A protein surface that mixes aromatic and aliphatic side chains with acidic and polar groups poses two chemical problems: a binder must cover the hydrophobic parts, and it must replace the hydrogen bonds to water that buried polar groups give up. Such a site, on a TIGR03067 domain-containing protein from an Acidobacteriota bacterium, was the target of this series of antibody Fv variants.

Target sequence: MRMKLPALVISLLLLNAALPEAQGEDHLQTLQGEWTVAAAEQRGQPFDAIVGGVLTITGDRFALLTATGNEFQGQIRIDATQSPAHLDFVHDDGVLWEAIYVAQADFFRLNYVEADAGTPRPTMFATTADTPGTVIVLQR

Starting Fv: VH: EVQLVQSGAEVKKPGSSVKVSCKASGYTSSVKKIHWVRQAPGQGLEWIGEIASYNGNTKYNQKFKDRATLTVDKSTSTAYMELSSLRSEDTAVYYCARGRRTLLGNVLDVWGQGTLVTVSS VL: DIQMTQSPSSVSASVGDRVTITCKASQSIQGLFAWYQQKPGKSPKLLIYKTGSLPSGVPSRFSDSGSGTDFTLTISSLQPEDFATYFCQQTKKLHFTFGGGTKVEIK

Folding the sequences together gives this model.
Amino acid sequence: MRMKLPALVISLLLLNAALPEAQGEDHLQTLQGEWTVAAAEQRGQPFDAIVGGVLTITGDRFALLTATGNEFQGQIRIDATQSPAHLDFVHDDGVLWEAIYVAQADFFRLNYVEADAGTPRPTMFATTADTPGTVIVLQR
Amino acid sequence: EVQLVQSGAEVKKPGSSVKVSCKASGYTSSVKKIHWVRQAPGQGLEWIGEIASYNGNTKYNQKFKDRATLTVDKSTSTAYMELSSLRSEDTAVYYCARGRRTLLGNVLDVWGQGTLVTVSS
Amino acid sequence: DIQMTQSPSSVSASVGDRVTITCKASQSIQGLFAWYQQKPGKSPKLLIYKTGSLPSGVPSRFSDSGSGTDFTLTISSLQPEDFATYFCQQTKKLHFTFGGGTKVEIK
Repeated sequence: MRMKLPALVISLLLLNAALPEAQGEDHLQTLQGEWTVAAAEQRGQPFDAIVGGVLTITGDRFALLTATGNEFQGQIRIDATQSPAHLDFVHDDGVLWEAIYVAQADFFRLNYVEADAGTPRPTMFATTADTPGTVIVLQR
Repeated sequence: EVQLVQSGAEVKKPGSSVKVSCKASGYTSSVKKIHWVRQAPGQGLEWIGEIASYNGNTKYNQKFKDRATLTVDKSTSTAYMELSSLRSEDTAVYYCARGRRTLLGNVLDVWGQGTLVTVSS
Repeated sequence: DIQMTQSPSSVSASVGDRVTITCKASQSIQGLFAWYQQKPGKSPKLLIYKTGSLPSGVPSRFSDSGSGTDFTLTISSLQPEDFATYFCQQTKKLHFTFGGGTKVEIK
């Protein structure tokens, strides 16, 4: 579908070229800025130690400063063709967090796992005693 | 599934050096940092240092920095700890362990079986 | 360095007992601690870190609590396989420091 805005010939060609990448950039733009950790959950329990931490997204880079002073940084990758949308945190030290997320202008929720051979990406925004994910709710 | 397998026990004389190996197997891409910890007979755990397998960067307990050398061979997934100028008080079991950086700090979540180093004249 | 003082140094208990081990940090570690189990002749094993964060395969009878400088490990119903030495570790600062250990002996 040339869809909604086929009138611009240049835009049409750019629309075709921009399908997944343009969606990623639009979602990436939604994530820009500073987010405060408002709540977190692991293994079906509150994970309050990181509440008050700050996640900052600048371009495709992230910086997370936890309330205890721990720092994490790297790049993010988005795949908005998935439902829920996928979000990867590619840490500068090579650690990979694989997440699902949902975000609006002032609300950002994710569930992530540290990637390894046996731990699949989360599919829901919840944890139980037997699941490995970490749910984080962020606000601004 | 990561396993760390260390080299065998060593008997050394004072003043010599020892080099202990720690080979990772299984999901070795998850082994980003290797820590070295020792345990003298009947004693607690003492941290020696860490090495980042990715780039070879090291951090040492100040107590050991002049005598310990940590290296990594990425092609064999093997980390090494060399301790020089051995003394009798260096007699201990030496462990390698995978370091994992969590939101709540650094933990050692996979340990090698240990290598007994005995220093005696 | 953050010193970790662990008590008791040993405890004798019967199967089914509740056992509590304490660890005190020389400065606030803001709940950033871990516990290790070491069975005789074996390497240490990460047991639990920060409330509710259990590695796969760790029985639910193990729990931790505390914040600031004072932390506990609780075994709610001691089993024969829990005979081991337990170590706390502060996880706040690299240059890891450990408690002196608590040997749990089964009567």

All structures and binding effects were computed predictions, not measurements. Numbering is sequential along each chain; antibody residues are marked heavy or light, and the rest belong to the target. Each design was compared with its parent sequence, the best up to that point.

## Design 1: light Q30K

Light Gln30, in CDR-L1, lay against target Thr68. With lysine there, predicted affinity was higher, and the mutation was kept. The lysine only grazed Thr68, and heavy-chain hydrogen bonds to target Gly94 and Asn70 were lost, so the contacts did not explain the gain.

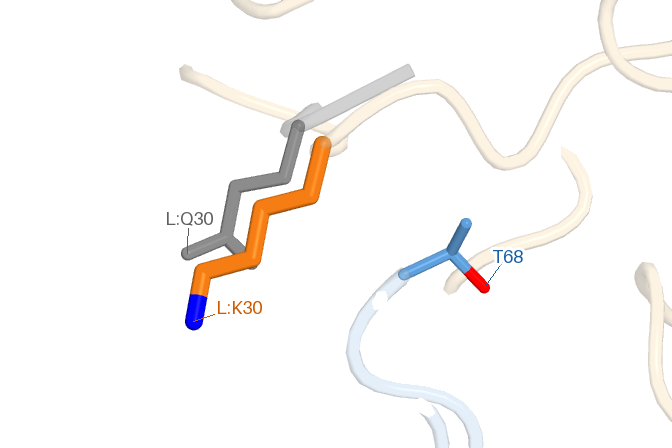
Light Q30K near Thr68, with the old binder laid onto the new pose, the old side chain gray, the new one orange and target residues blue. Each close-up shows one of several predicted models, with close polar atoms joined by dashes; the text goes by what most predictions agree on, which may be fewer bonds.

## Design 2: heavy K32M

Methionine replaced heavy Lys32, a CDR-H1 residue resting on target Val95. The variant was predicted to bind more weakly and was dropped. Methionine made no lasting contact, suggesting that lysine's charged tip helped position the side chain on this acidic surface.

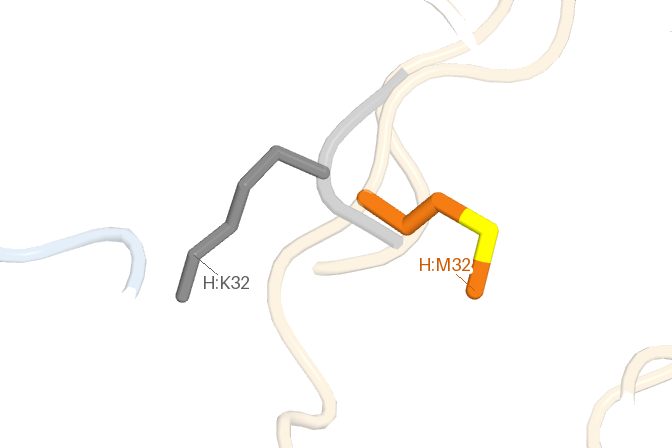
Heavy K32M, with the old binder laid onto the new pose.

## Design 3: heavy S29F and S30R

In CDR-H1, heavy Ser29 and Ser30 brushed target Ala117 and Asp116, respectively. Enlarging both was predicted to be neutral, and the parent sequence stayed. The pose shifted and heavy Lys32 gained a salt bridge to Glu114, but neither new side chain engaged the target steadily.

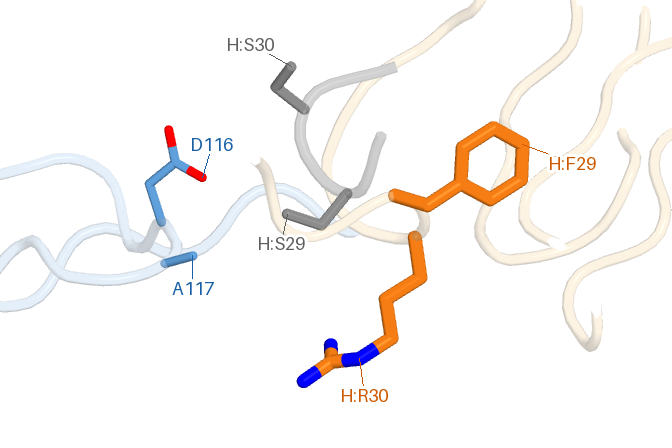
Heavy S29F and S30R with target Asp116 and Ala117.

## Design 4: heavy S30T

This mutation added a methyl group to heavy Ser30, which just reached target Asp116. Predicted affinity was essentially unchanged, and the mutation was not kept. Threonine did pack against Asp116, but that contact apparently mattered little.

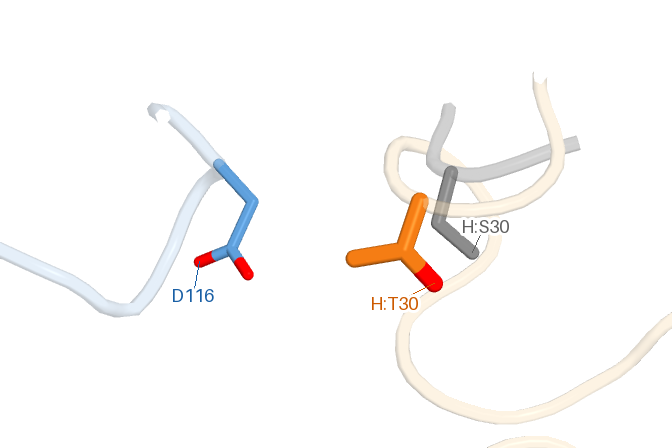
Heavy S30T beside target Asp116.

## Design 5: heavy R101Y, T102V and G105T

In CDR-H3, heavy Arg101 hydrogen-bonded to the Glu71 backbone, lay on Phe72 and formed a salt bridge with Asp93. The heavy Thr102 backbone bonded to Asn70, which heavy Gly105 grazed. By the model, the triple mutant was far less likely to bind, and it was discarded. It could not be placed reliably, and no single mutation could be blamed.

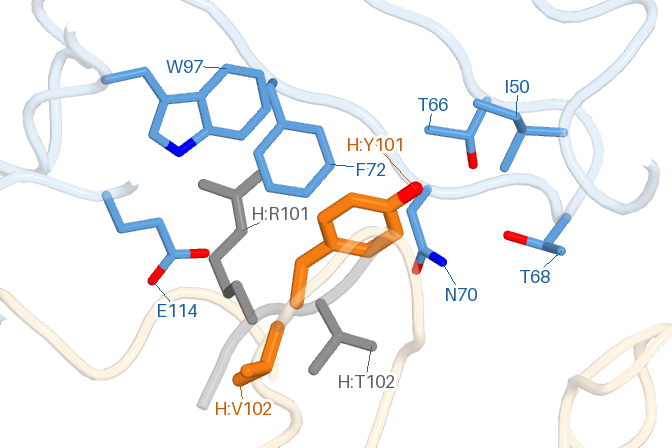
Heavy R101Y and T102V among target residues including Asn70, Phe72 and Trp97.

## Design 6: heavy G99L and R101K, light H95P

Heavy Arg101, with its contacts to Glu71, Phe72 and Asp93, was mutated alongside heavy Gly99 (CDR-H3) and light His95 (CDR-L3), neither of which touched the target steadily. This design was predicted to bind far more tightly and became the parent sequence.

Lysine kept the Glu71 and Phe72 contacts but lost the salt bridge, while the other two new residues made no steady contact. The heavy Leu103 backbone gained hydrogen bonds to Thr66 and Thr68. Leucine and proline are less flexible than the residues they replaced and may have steadied the loops, although no mutation was tested alone.

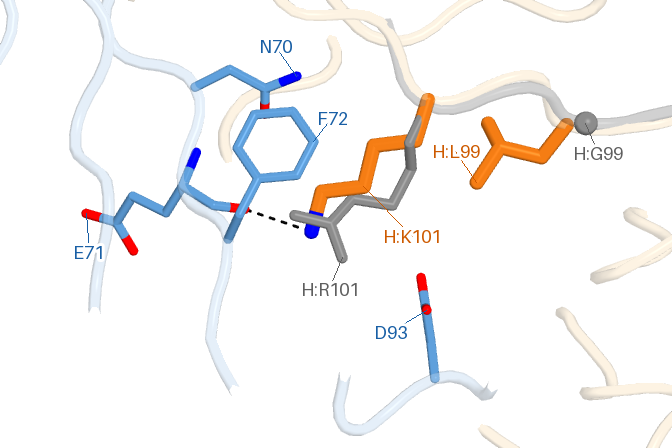
Heavy R101K and G99L with target Asn70, Glu71, Phe72 and Asp93.

## Design 7: heavy L104Y

Heavy Leu104, in CDR-H3, sat against Phe47 and bonded to Thr68 through its backbone. Tyrosine was predicted to be strongly deleterious and was rejected. It contacted Gln42 and Phe47 and hydrogen-bonded to Tyr112 and Thr134, but the pose moved, and the losses included the bond from heavy Leu103 to Thr66. The larger ring probably made its contacts at the cost of the loop's fit.

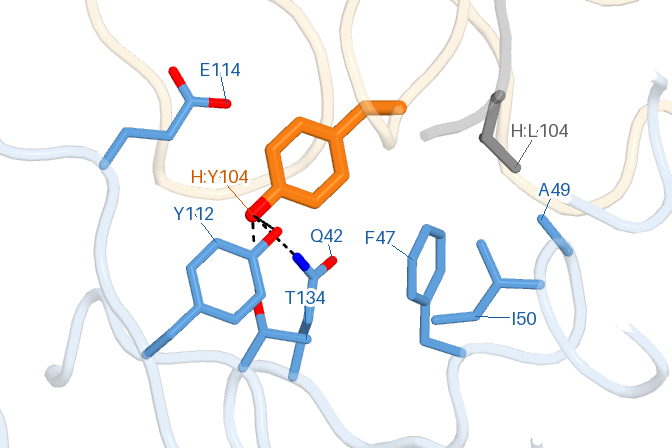
Heavy L104Y among target residues including Gln42, Phe47, Tyr112 and Thr134.

## Design 8: light L32Y

Light Leu32, in CDR-L1, covered target Gly69 and Asn70. Predicted affinity was much lower with tyrosine, so leucine stayed. Tyrosine bonded to the Thr68 and Gly69 backbone, while hydrogen bonds from heavy Leu104 to Thr68 and heavy Asn106 to Asn70 disappeared. It may have crowded CDR-H3 away from this shared segment.

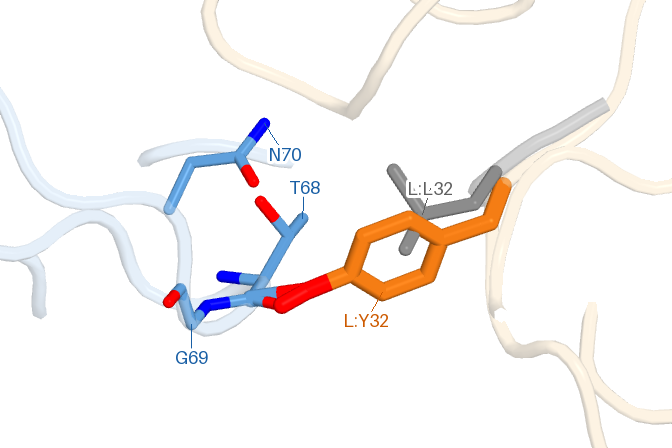
Light L32Y with target Thr68, Gly69 and Asn70, the old binder laid onto the new pose.

## Design 9: heavy Y27K and Y54R, light K30E

Heavy Tyr27 (CDR-H1) rested on Asp116 and heavy Tyr54 (CDR-H2) on Asp93, while light Lys30 skimmed Thr68 and Gly69. Mutating all three made binding far less likely in the model, and none of the changes was retained. No reliable pose emerged to show why; putting positive charges near the aspartates was evidently not enough in this combination.

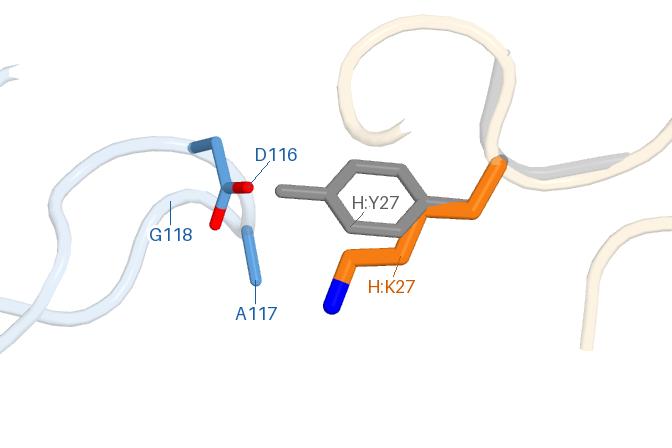
Heavy Y27K with target Asp116, Ala117 and Gly118, the variant laid onto the earlier design's pose.

## Design 10: heavy K101R, light K30G

Heavy Lys101 contacted the Glu71 backbone and Phe72, and light Lys30 had only glancing contacts with Thr68 and Gly69. The pair of mutations was predicted to be beneficial and was carried forward. Arginine kept both contacts and added a hydrogen bond to Asn70, while glycine merely brushed Thr68. Heavy Leu103 lost its Thr68 bond and Phe72 contact. Arginine's extra hydrogen-bond donors may have helped, but the two mutations were not separated.

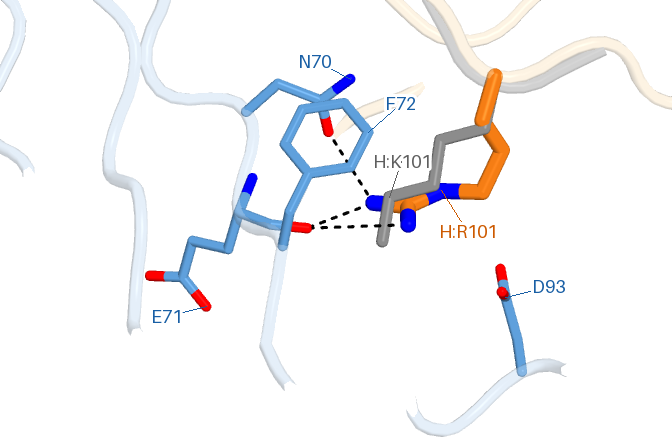
Heavy K101R with target Asn70, Glu71, Phe72 and Asp93.

## Design 11: heavy R101S

Serine replaced heavy Arg101, which now spanned Asn70, Glu71 and Phe72. The mutant was predicted to bind far more weakly, and arginine remained. Serine lost both hydrogen bonds and hardly reached Phe72, suggesting that this position needed length as well as a polar tip.

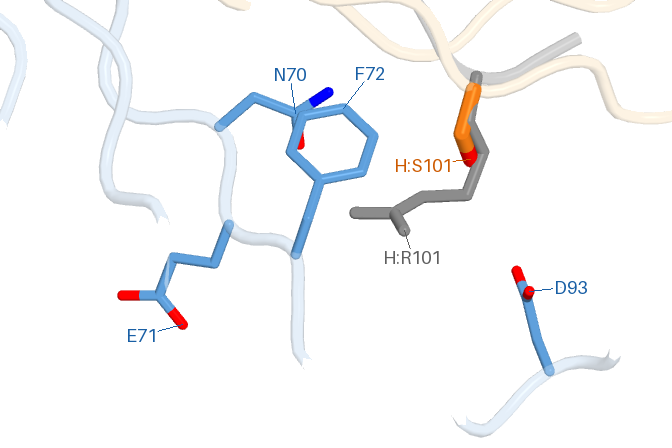
Heavy R101S with target Asn70, Glu71, Phe72 and Asp93.

## Design 12: heavy N106S

Heavy Asn106, in CDR-H3, hydrogen-bonded to target Asn70. Serine gave a much lower predicted affinity and was not adopted. It only grazed Asn70, and the bonds from heavy Arg101 to Asn70 and heavy Leu104 to Thr68 also vanished. The longer amide probably supported a network of hydrogen bonds.

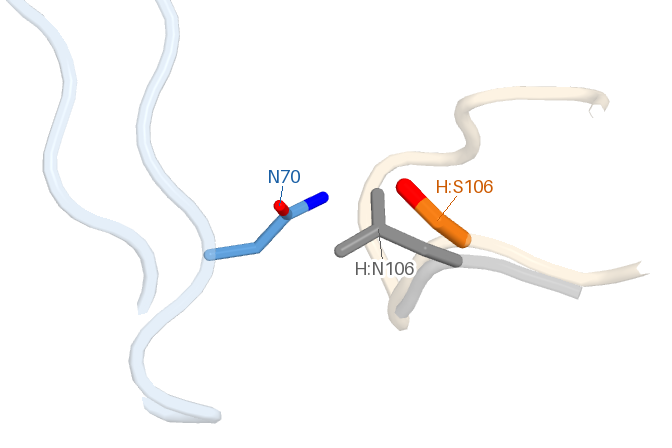
Heavy N106S beside target Asn70.

## Design 13: heavy Y54T and R101K, light L32F

Heavy Tyr54 lay on Asp93 and bonded to its backbone, heavy Arg101 engaged Asn70 through Phe72, and light Leu32 covered Thr68 through Asn70. Together the mutations were predicted to be strongly deleterious, leaving the parent sequence in place. Threonine scarcely reached Asp93, lysine lacked the Asn70 hydrogen bond, and phenylalanine missed Gly69. Backbone bonds from heavy Leu104 and light Gly31 to Thr68 were also lost. Any of these losses could have contributed.

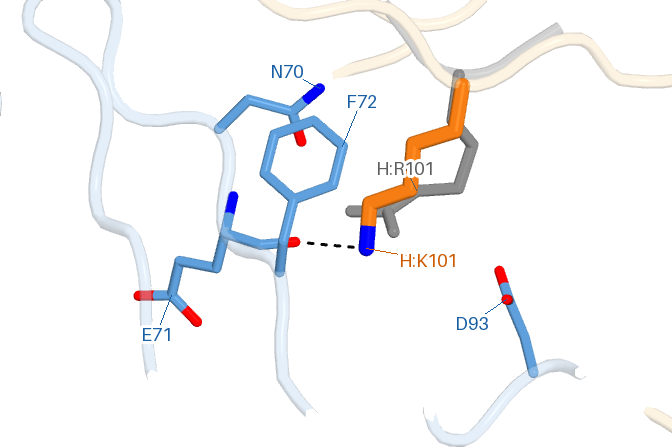
Heavy R101K with target Asn70, Glu71, Phe72 and Asp93.

## Design 14: heavy R101L and N106D, light L32V

All three original residues met target Asn70: heavy Arg101 and Asn106 through hydrogen bonds, and light Leu32 through packing. The model judged the variant far less likely to bind, and it was set aside. With no dependable pose, disruption around Asn70 was only a plausible explanation.

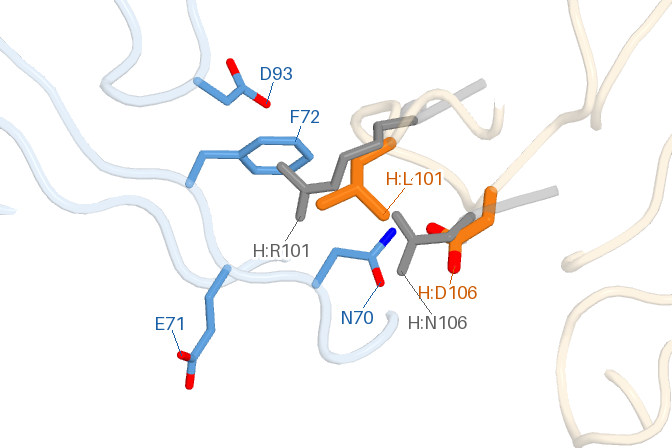
Heavy R101L and N106D with target Asn70, Glu71, Phe72 and Asp93.

## Design 15: heavy G105T

Heavy Gly105 lightly touched Thr68 and Asn70. With threonine, the Fv was predicted to bind more tightly, and the mutation was kept. The new residue's backbone bonded to Asn70, heavy Leu103 gained packing against Phe47 and Thr66, and heavy Tyr54 reached Gly94. The branched side chain may have restrained the loop. Design 5 had also carried this mutation, so its loss more likely arose from the accompanying mutations or the different parent sequence.

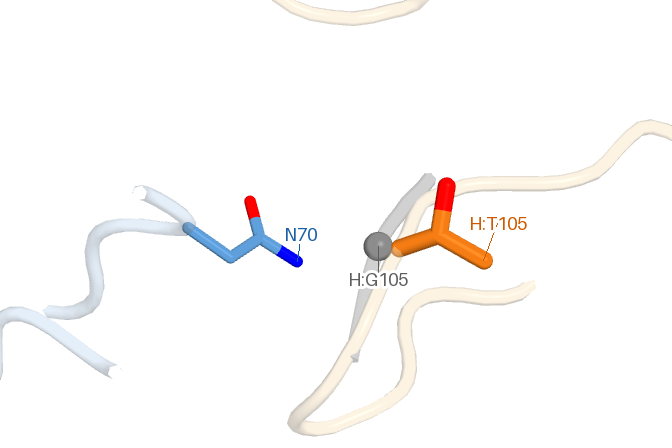
Heavy G105T beside target Asn70.

## What the predictions favored

Design 15 ranked best, with a predicted affinity far above that of the starting Fv and a confidently modelled interface. It differed from the start by heavy G99L and G105T and light Q30G and H95P.

Final Fv: VH: EVQLVQSGAEVKKPGSSVKVSCKASGYTSSVKKIHWVRQAPGQGLEWIGEIASYNGNTKYNQKFKDRATLTVDKSTSTAYMELSSLRSEDTAVYYCARLRRTLLTNVLDVWGQGTLVTVSS VL: DIQMTQSPSSVSASVGDRVTITCKASQSIGGLFAWYQQKPGKSPKLLIYKTGSLPSGVPSRFSDSGSGTDFTLTISSLQPEDFATYFCQQTKKLPFTFGGGTKVEIK

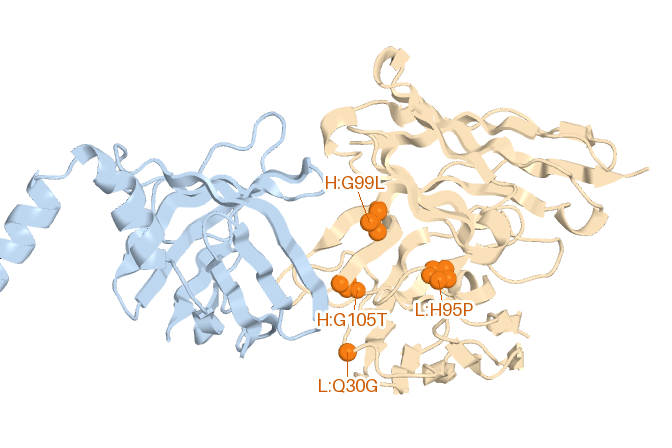
The final complex, with the target pale blue, the binder pale orange and side chains that differ from the start as orange spheres.

The predictions favored an interface carried by CDR-H3. Heavy Leu103 lay against target Phe47, Ile50, Phe72, Trp97 and Tyr112, with heavy Leu104 alongside, while the loop's backbone bonded to Thr66, Thr68 and Asn70. Around Asn70, the preferred residues were a long, basic hydrogen-bond donor at heavy 101, threonine over glycine at heavy 105, asparagine at heavy 106 and leucine at light 32. Heavy Lys32 and Tyr54 covered the target from Asp92 to Val95.

The predictions disfavored shortening heavy 101 or 106 to serine, placing methionine at heavy 32, and exchanging leucine for tyrosine at heavy 104 or light 32, where new hydrogen bonds came at the expense of those made by the CDR-H3 backbone.